# Mutating an antibody Fv against a molybdopterin synthase subunit

Our target was the bacterial molybdopterin synthase sulfur carrier subunit: MNAKVRVLFFGRLKDVTGLEEIYISDVKDVESLKKLLFVKFPKLSQEKFSVAINYEIIFGNENLKDNDEIALIPPVSGG

The starting Fv, numbered sequentially along each chain: VH: QVQLVETGGGLVQPGGSLRLSCEASEITLSDYYMTWVRQAPGKGLEWVSLIAEKRPVGLSDSLKGRFTVSRDNSKNTMNLEMNSLRAGDTAVYYCARISELGYWTIDVWGQGTTVTVSS VL: AIQLTQSPSSLSASVGDRVTITCQATHDIDNHFNWYQQKPGKAPKLLIYDASNLQTGVPSRFSGSGFGTTFTFTISSLQPEDIATYFCHQGYTPPSIFGPGTKVEIK

Predicted starting complex, target first:
């Protein structure tokens, strides 16, 4: 099942991508989303970050649902 | 010298509620990820919650539905609302800041405020 | 989730002794590992971040090392003011997981 999701860039990732947010369609899981984002924003692949789905940080890969909100959160404050 | 000061601790009966506040000096809290960590008497450190960029992004599974974390930028404070308290919630509660340097590192701790849940 | 073990649970040593504490993680966490000191009745204090970096203002007798799953913390010459409980902490990803602590005392 493929989803349309809202991606939020925290901290320094706003500068890396030039965006505070982006909408992504036709993705099934977090790993697929990351791969698509790295193609779109090559410098993002050099950054470390945690992933939160709907206000909860996850560990590992998880499936995505329509209207999920995905935050990419660098492991340091500020930025 | 950055300081974090917790207030709002006290003695409550089981089922009661408390609101803890953390006030910061020398920094603007909204510039940092912030966390609550608690320590039961004679025990280790237990993570409670995390706020990143004005959003709660983590809350301990055992505390969901009972605790709520928030930030008030106009007062430069972070708050922890605790409801349906029980004996296992007795602890010193620390407000803490996530570092700009180390990965998920806590570089500033408050002095703590004590919550005691007892009949 | 990532779990930590920490050894020893307590130790007693003489002033000037070398003290070593070890933590192990259930998952490879690179070098994202921190060490805190908590003196009796006080809040924890950061000593070491990202395995081996000394926090500003921390005496040079404290050091850390490790990568992957095994991490070591050392006090090169124990001082009376080092009586405390020492906690390790994984910084790889939330939720923050702390080791159970090592209580260090002077003989």
């Amino acid at each position: 099942m493929n989803a349309k999701v809202r991606v939020l860039f925290f901290g320094r990732l706003k500068d890396v991508t030039g965006l505070e947010e982006i909408y992504i369609s036709d993705v099934k899981d977090v790993e697929s989303l990351k791969k698509l984002l790295f193609v779109k924003f090559p410098k993002l692949s050099q950054e470390k970050f945690s992933v939160a789905i709907n206000y909860e940080i996850i560990f590992g890969n998880e499936n995505l649902k329509d209207n999920d909100e995905i935050a990419l959160i660098p492991p340091v404050s500020g930025g | 010298q950055v300081q974090l000061v917790e207030t709002g601790g006290g003695l409550v009966q089981p089922g009661g509620s408390l609101r803890l506040s953390c006030e910061a000096s020398e920094i603007t809290l909204s510039d940092y990820y912030m966390t609550w960590v608690r320590q039961a008497p004679g025990k280790g450190l237990e993570w409670v919650s995390l706020i990143a960029e004005k959003r709660p992004v983590g809350l301990s599974d055992s505390l969901k539905g009972r605790f709520t974390v928030s930030r008030d930028n106009s007062k430069n404070t972070m708050n922890l609302e605790m409801n349906s308290l029980r004996a296992g919630d007795t602890a010193v509660y620390y407000c803490a800041r996530i570092s700009e340097l180390g990965y998920w590192t806590i570089d500033v701790w408050g002095q703590g405020t004590t919550v005691t849940v007892s009949s | 989730a990532i779990q930590l073990t920490q050894s020893p649970s307590s130790l007693s040593a003489s002033v000037g002794d070398r003290v070593t504490i070890t933590c192990q993680a259930t998952h490879d966490i690179d070098n994202h590992f921190n060490w805190y000191q908590q003196k009796p009745g006080k809040a924890p204090k950061l000593l070491i971040y990202d395995a081996s970096n000394l926090q500003t203002g921390v005496p040079s007798r404290f050091s850390g090392s490790g990568f992957g799953t095994t991490f070591t913390f050392t006090i090169s010459s124990l001082q009376p003011e080092d009586i405390a409980t020492y906690f390790c902490h994984q910084g790889y990803t939330p939720p923050s997981i702390f080791g159970p602590g090592t209580k260090v005392e002077i003989k």

All structures and binding effects here were computed, not measured.

## Step 1: VH Tyr33Arg and Val57Tyr

This pair was predicted to be very harmful, leaving no reliable pose. VH Tyr33 had lain against target Ile73, Val76 and Ser77, hydrogen-bonding to the backbone of Pro74 and Val76. VH Val57 had paired backbones with target Ile57. A flexible, charged arginine may replace that aromatic ring poorly, but we changed two things at once.

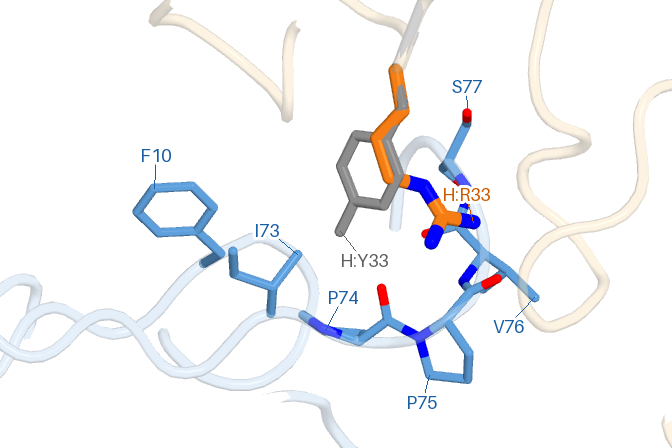
VH Tyr33Arg laid onto the earlier pose near target Ile73 to Ser77, with the old side chain gray, the new orange and the target blue. Only one of the repeated predictions is pictured each time, with dashes for its possible hydrogen bonds; some don't hold up in repeat predictions, and the text doesn't count them.

## Step 2: VL Asp30Leu

On its own, VL Asp30Leu was predicted to be severely harmful. The aspartate had only grazed target Lys48, yet no dependable complex emerged. Perhaps negative charge near that lysine mattered, though so faint a contact explains little.

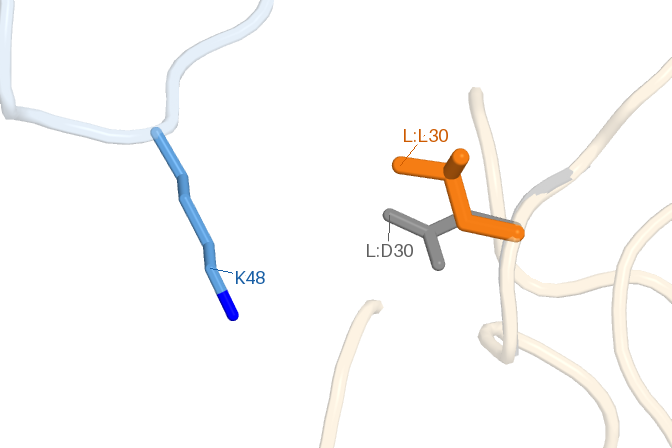
VL Asp30Leu beside target Lys48.

## Step 3: VH Tyr33Arg and Leu101Gly

The prediction for these two was strongly harmful, with no trustworthy pose. VH Leu101 had merely brushed target Val76. Suspicion falls on losing the well-connected VH Tyr33, although glycine could also have loosened CDR-H3.

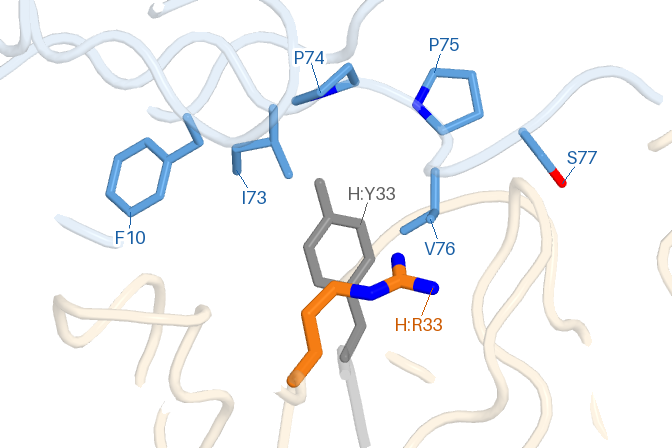
VH Tyr33Arg near target Phe10 and Ile73 to Ser77.

## Step 4: VH Glu53Trp

VH Glu53Trp was predicted to be highly harmful. Consider what the glutamate had done on the target: it leaned on Phe10, hydrogen-bonded to the Gly11 backbone and formed a salt bridge with Lys14. The variant could not be placed confidently, so tryptophan was probably too bulky for this partly polar spot.

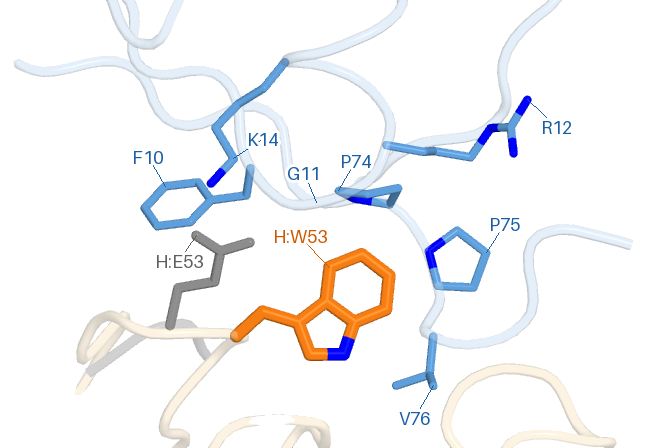
VH Glu53Trp near target Phe10, Gly11 and Lys14.

## Step 5: VH Glu100Asp and VL His32Asn

Together, these were predicted to be harmful. VH Asp100 hydrogen-bonded to target Ser77, where glutamate had simply packed, while VL position 32 stayed at the fringe of target Lys48. But Ser77 lost backbone hydrogen bonds from VH Tyr33 and Ile98, and packing from VH Tyr32. One new bond apparently did not compensate.

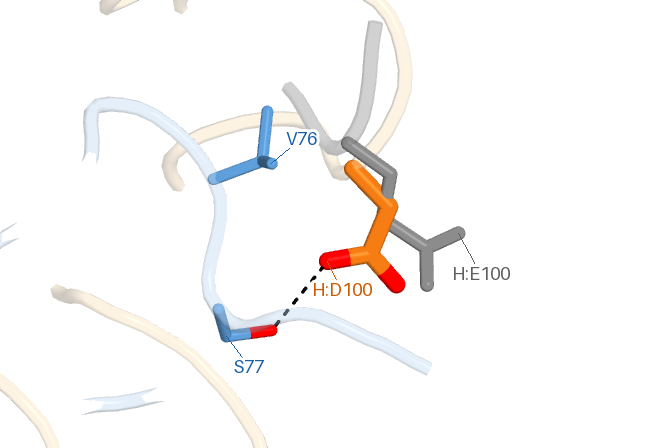
VH Glu100Asp beside target Val76 and Ser77.

## Step 6: VH Ala52Leu and Trp104Tyr

Here the predicted effect was very harmful, and no convincing pose remained. VH Ala52 had nestled against target Phe10 and Ile73. VH Trp104 had covered target Ile73 and Pro75, bonding backbone to backbone with the proline. Crowding from leucine or lost surface from tyrosine could each be responsible.

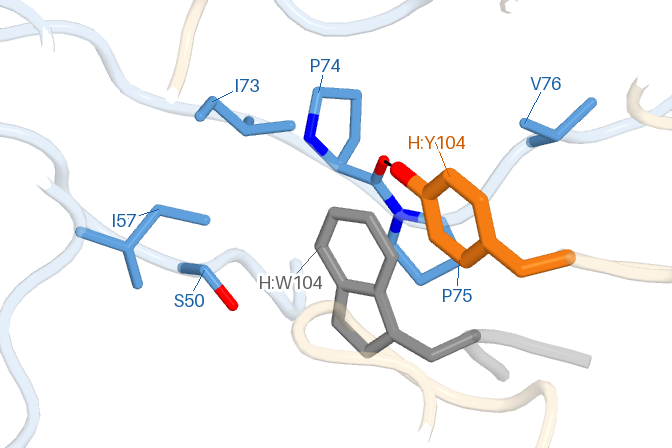
VH Trp104Tyr near target Ile73, Pro74 and Pro75.

## Step 7: VH Tyr103Asn and VL Thr93Val

This combination was predicted to be deeply harmful. VH Tyr103 had rested on target Lys48 and Pro75, and VL Thr93 had touched target Phe59 and hydrogen-bonded to Ser50. A ring and a hydrogen bond went together, and without a credible pose we cannot divide the blame.

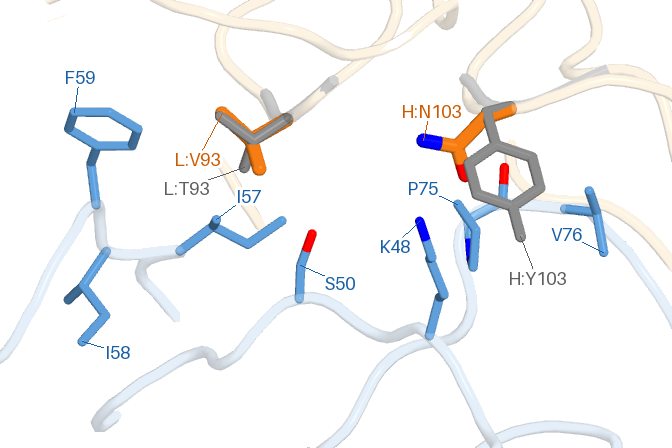
VH Tyr103Asn and VL Thr93Val laid onto the earlier pose near target Lys48, Ser50, Phe59 and Pro75.

## Step 8: VH Pro56Leu and Val57Tyr

These neighboring mutations were predicted to be very helpful, and became the baseline. VH Pro56 had hardly reached target Tyr55; leucine packed against Phe10, Tyr55, Ala71 and Ile73, a hydrophobic patch well suited to it.

VH Tyr57 gave up valine's packing on target Ile57 and Ile73 but kept the backbone bond to Ile57. It added another to target Tyr55, lay against Tyr55 and Glu56, and hydrogen-bonded to Glu56. Nearby, VH Leu50 now covered target Ile57, and VH Trp47 met target Phe59.

The credit belongs to the pair. Notice, though, that Val57Tyr was also in step 1, which points further toward Tyr33Arg as the trouble there.

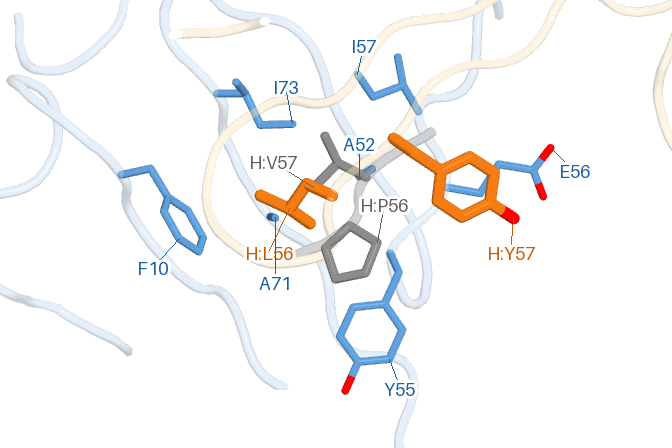
VH Pro56Leu and Val57Tyr near target Phe10, Tyr55, Glu56, Ile57, Ala71 and Ile73.

## Step 9: VH Tyr103Asn

Against the new baseline, VH Tyr103Asn alone was predicted to be harmful. Asparagine kept contact with target Pro75 but lost Lys48, presumably being too short to span both. A new salt bridge from VL Asp30 to that lysine did not rescue it.

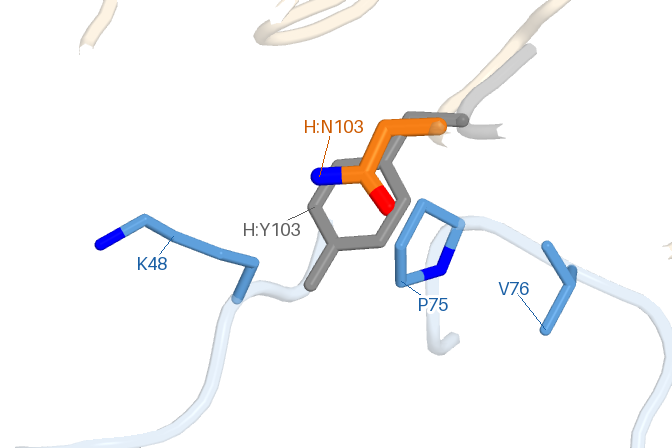
VH Tyr103Asn near target Lys48, Pro75 and Val76.

## Step 10: VH Leu59Met

VH Leu59Met was predicted to be helpful, and it joined the baseline. Both side chains only skimmed target Phe59, and a backbone hydrogen bond from VH Asp31 to target Ser77 disappeared. The contacts do not explain this gain.

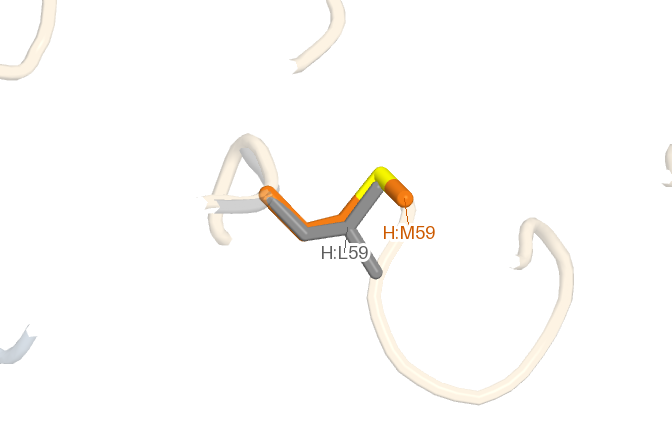
VH Leu59Met, with no target residue close enough to draw.

## Step 11: VH Trp104Phe

Swapping this tryptophan for phenylalanine was predicted to be very harmful. The smaller ring still met target Pro75, but the backbone hydrogen bond to it vanished, as did VH Leu50's packing on target Ile57. Tryptophan's bulk may hold the loop in position, which would also fit step 6.

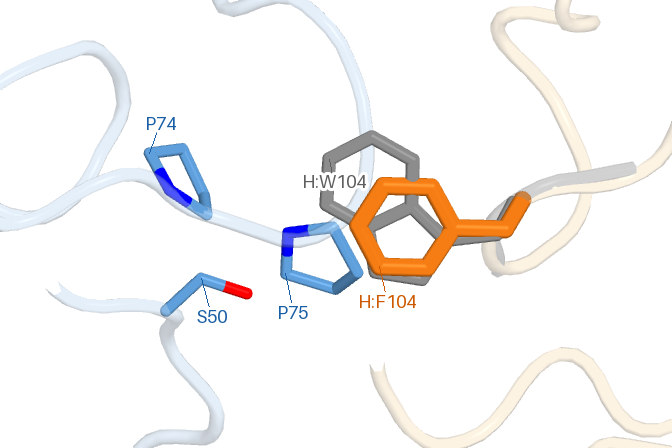
VH Trp104Phe near target Ser50, Pro74 and Pro75.

## Step 12: VH Tyr103Phe

Removing just this hydroxyl was predicted to be strongly harmful. Phenylalanine retained target Lys48 and Pro75, losing only a contact with Val76, which hardly accounts for the size of the effect. With step 9, it suggests that both tyrosine's ring and its polar tip mattered.

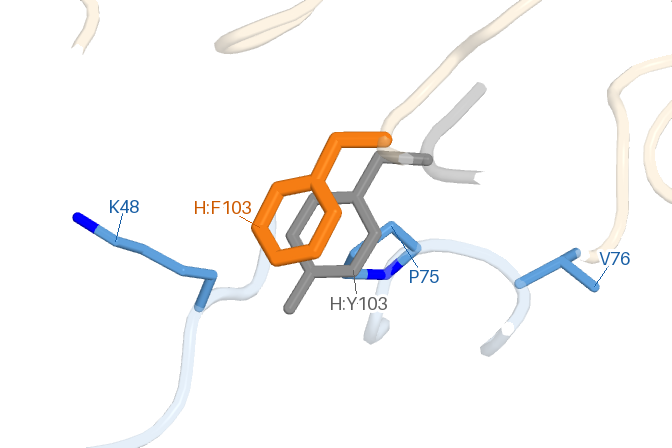
VH Tyr103Phe near target Lys48, Pro75 and Val76.

## Step 13: VH Glu53Gln and VL Thr93Val

For this pair, the prediction was harmful. VH Gln53 sat on target Phe10 as glutamate had. In this baseline, VL Thr93 only skirted target Lys48 and Ser50, and valine skirted Lys48 alone. Lost charge or polarity might matter, but the contacts give no clear cause.

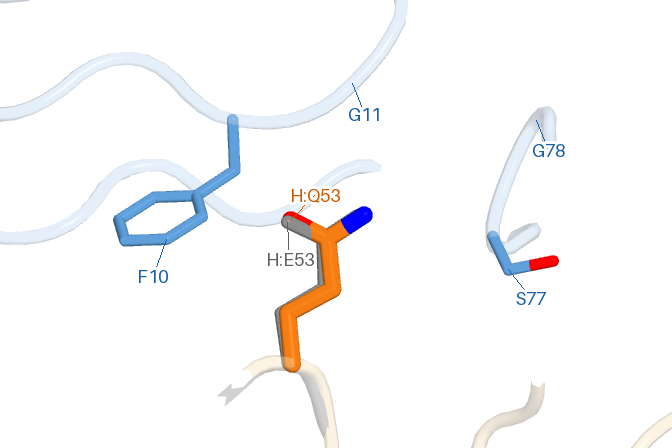
VH Glu53Gln near target Phe10, Gly11, Ser77 and Gly78.

## Step 14: VH Gly102Ser and VL Thr93Glu

These two were predicted to be helpful, and both entered the baseline. VH Ser102, like glycine, scarcely met target Pro75 and Val76. VL Glu93, however, turned a marginal contact into a salt bridge with target Lys48. That charge pairing is the likelier explanation, although neither mutation was tested alone.

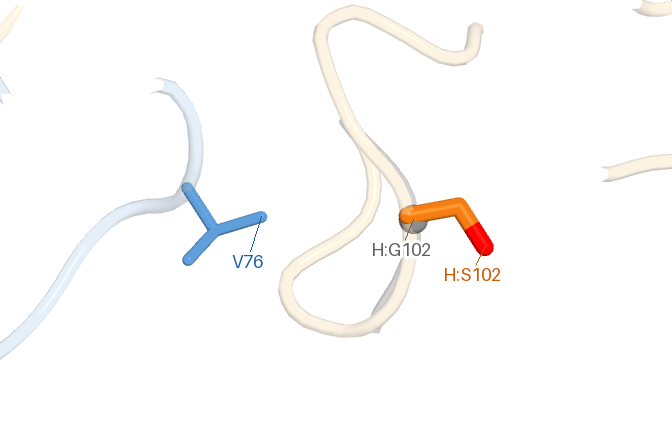
VH Gly102Ser beside target Val76.

## Step 15: VH Arg55Ile and VL Pro95Trp

The predicted result was severely harmful. VL Trp95 extended proline's contact with target Phe59 to Ile57 and Ile58, while VH Ile55 stayed on target Tyr55 without arginine's hydrogen bond. Further off, VH Tyr33 lost target Ile73 and its bond to the Pro74 backbone. Extra packing at one edge seems to have come at the expense of the center.

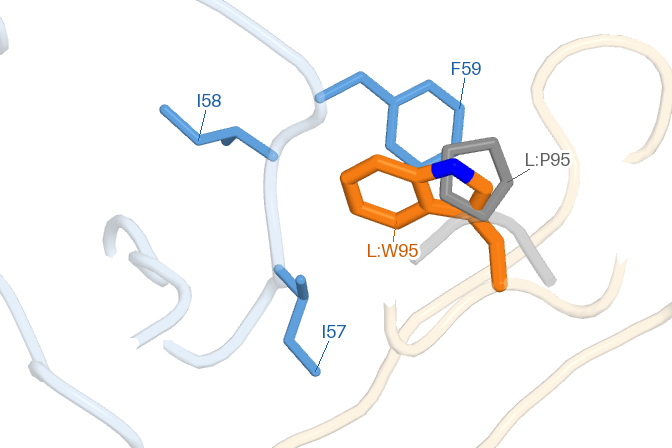
VL Pro95Trp near target Ile57, Ile58 and Phe59.

## What this target wants

The best design came from step 14, with a confidently modelled interface and predicted binding far better than at the start. It carried VH Pro56Leu, Val57Tyr, Leu59Met and Gly102Ser, plus VL Thr93Glu.

Its sequence: VH: QVQLVETGGGLVQPGGSLRLSCEASEITLSDYYMTWVRQAPGKGLEWVSLIAEKRLYGMSDSLKGRFTVSRDNSKNTMNLEMNSLRAGDTAVYYCARISELSYWTIDVWGQGTTVTVSS VL: AIQLTQSPSSLSASVGDRVTITCQATHDIDNHFNWYQQKPGKAPKLLIYDASNLQTGVPSRFSGSGFGTTFTFTISSLQPEDIATYFCHQGYEPPSIFGPGTKVEIK

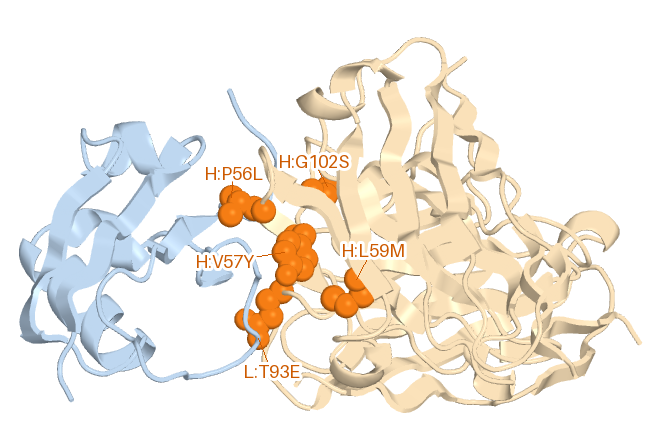
The final complex, with the target pale blue, the binder pale orange and mutated side chains as orange spheres.

So what did the predictions favor? Around the target's Pro74 to Ser77 loop, they favored specific aromatics: VH Tyr33, Tyr103 and Trp104. On the target's hydrophobic patch at Phe10, Ala71 and Ile73, they favored leucine at VH 56, paired with VH Tyr57 bonding along target Tyr55 to Ile57. At the margins, the preferred design placed VL Glu93 against target Lys48, VH Lys64 against target Glu56, and VL Pro94 and Pro95 on target Phe59.

They argued against replacing those aromatics, even conservatively, and against putting hydrophobic bulk in place of VH Glu53 or VL Asp30. And new contacts tended not to help when established hydrogen bonds to the target's loop were lost along the way.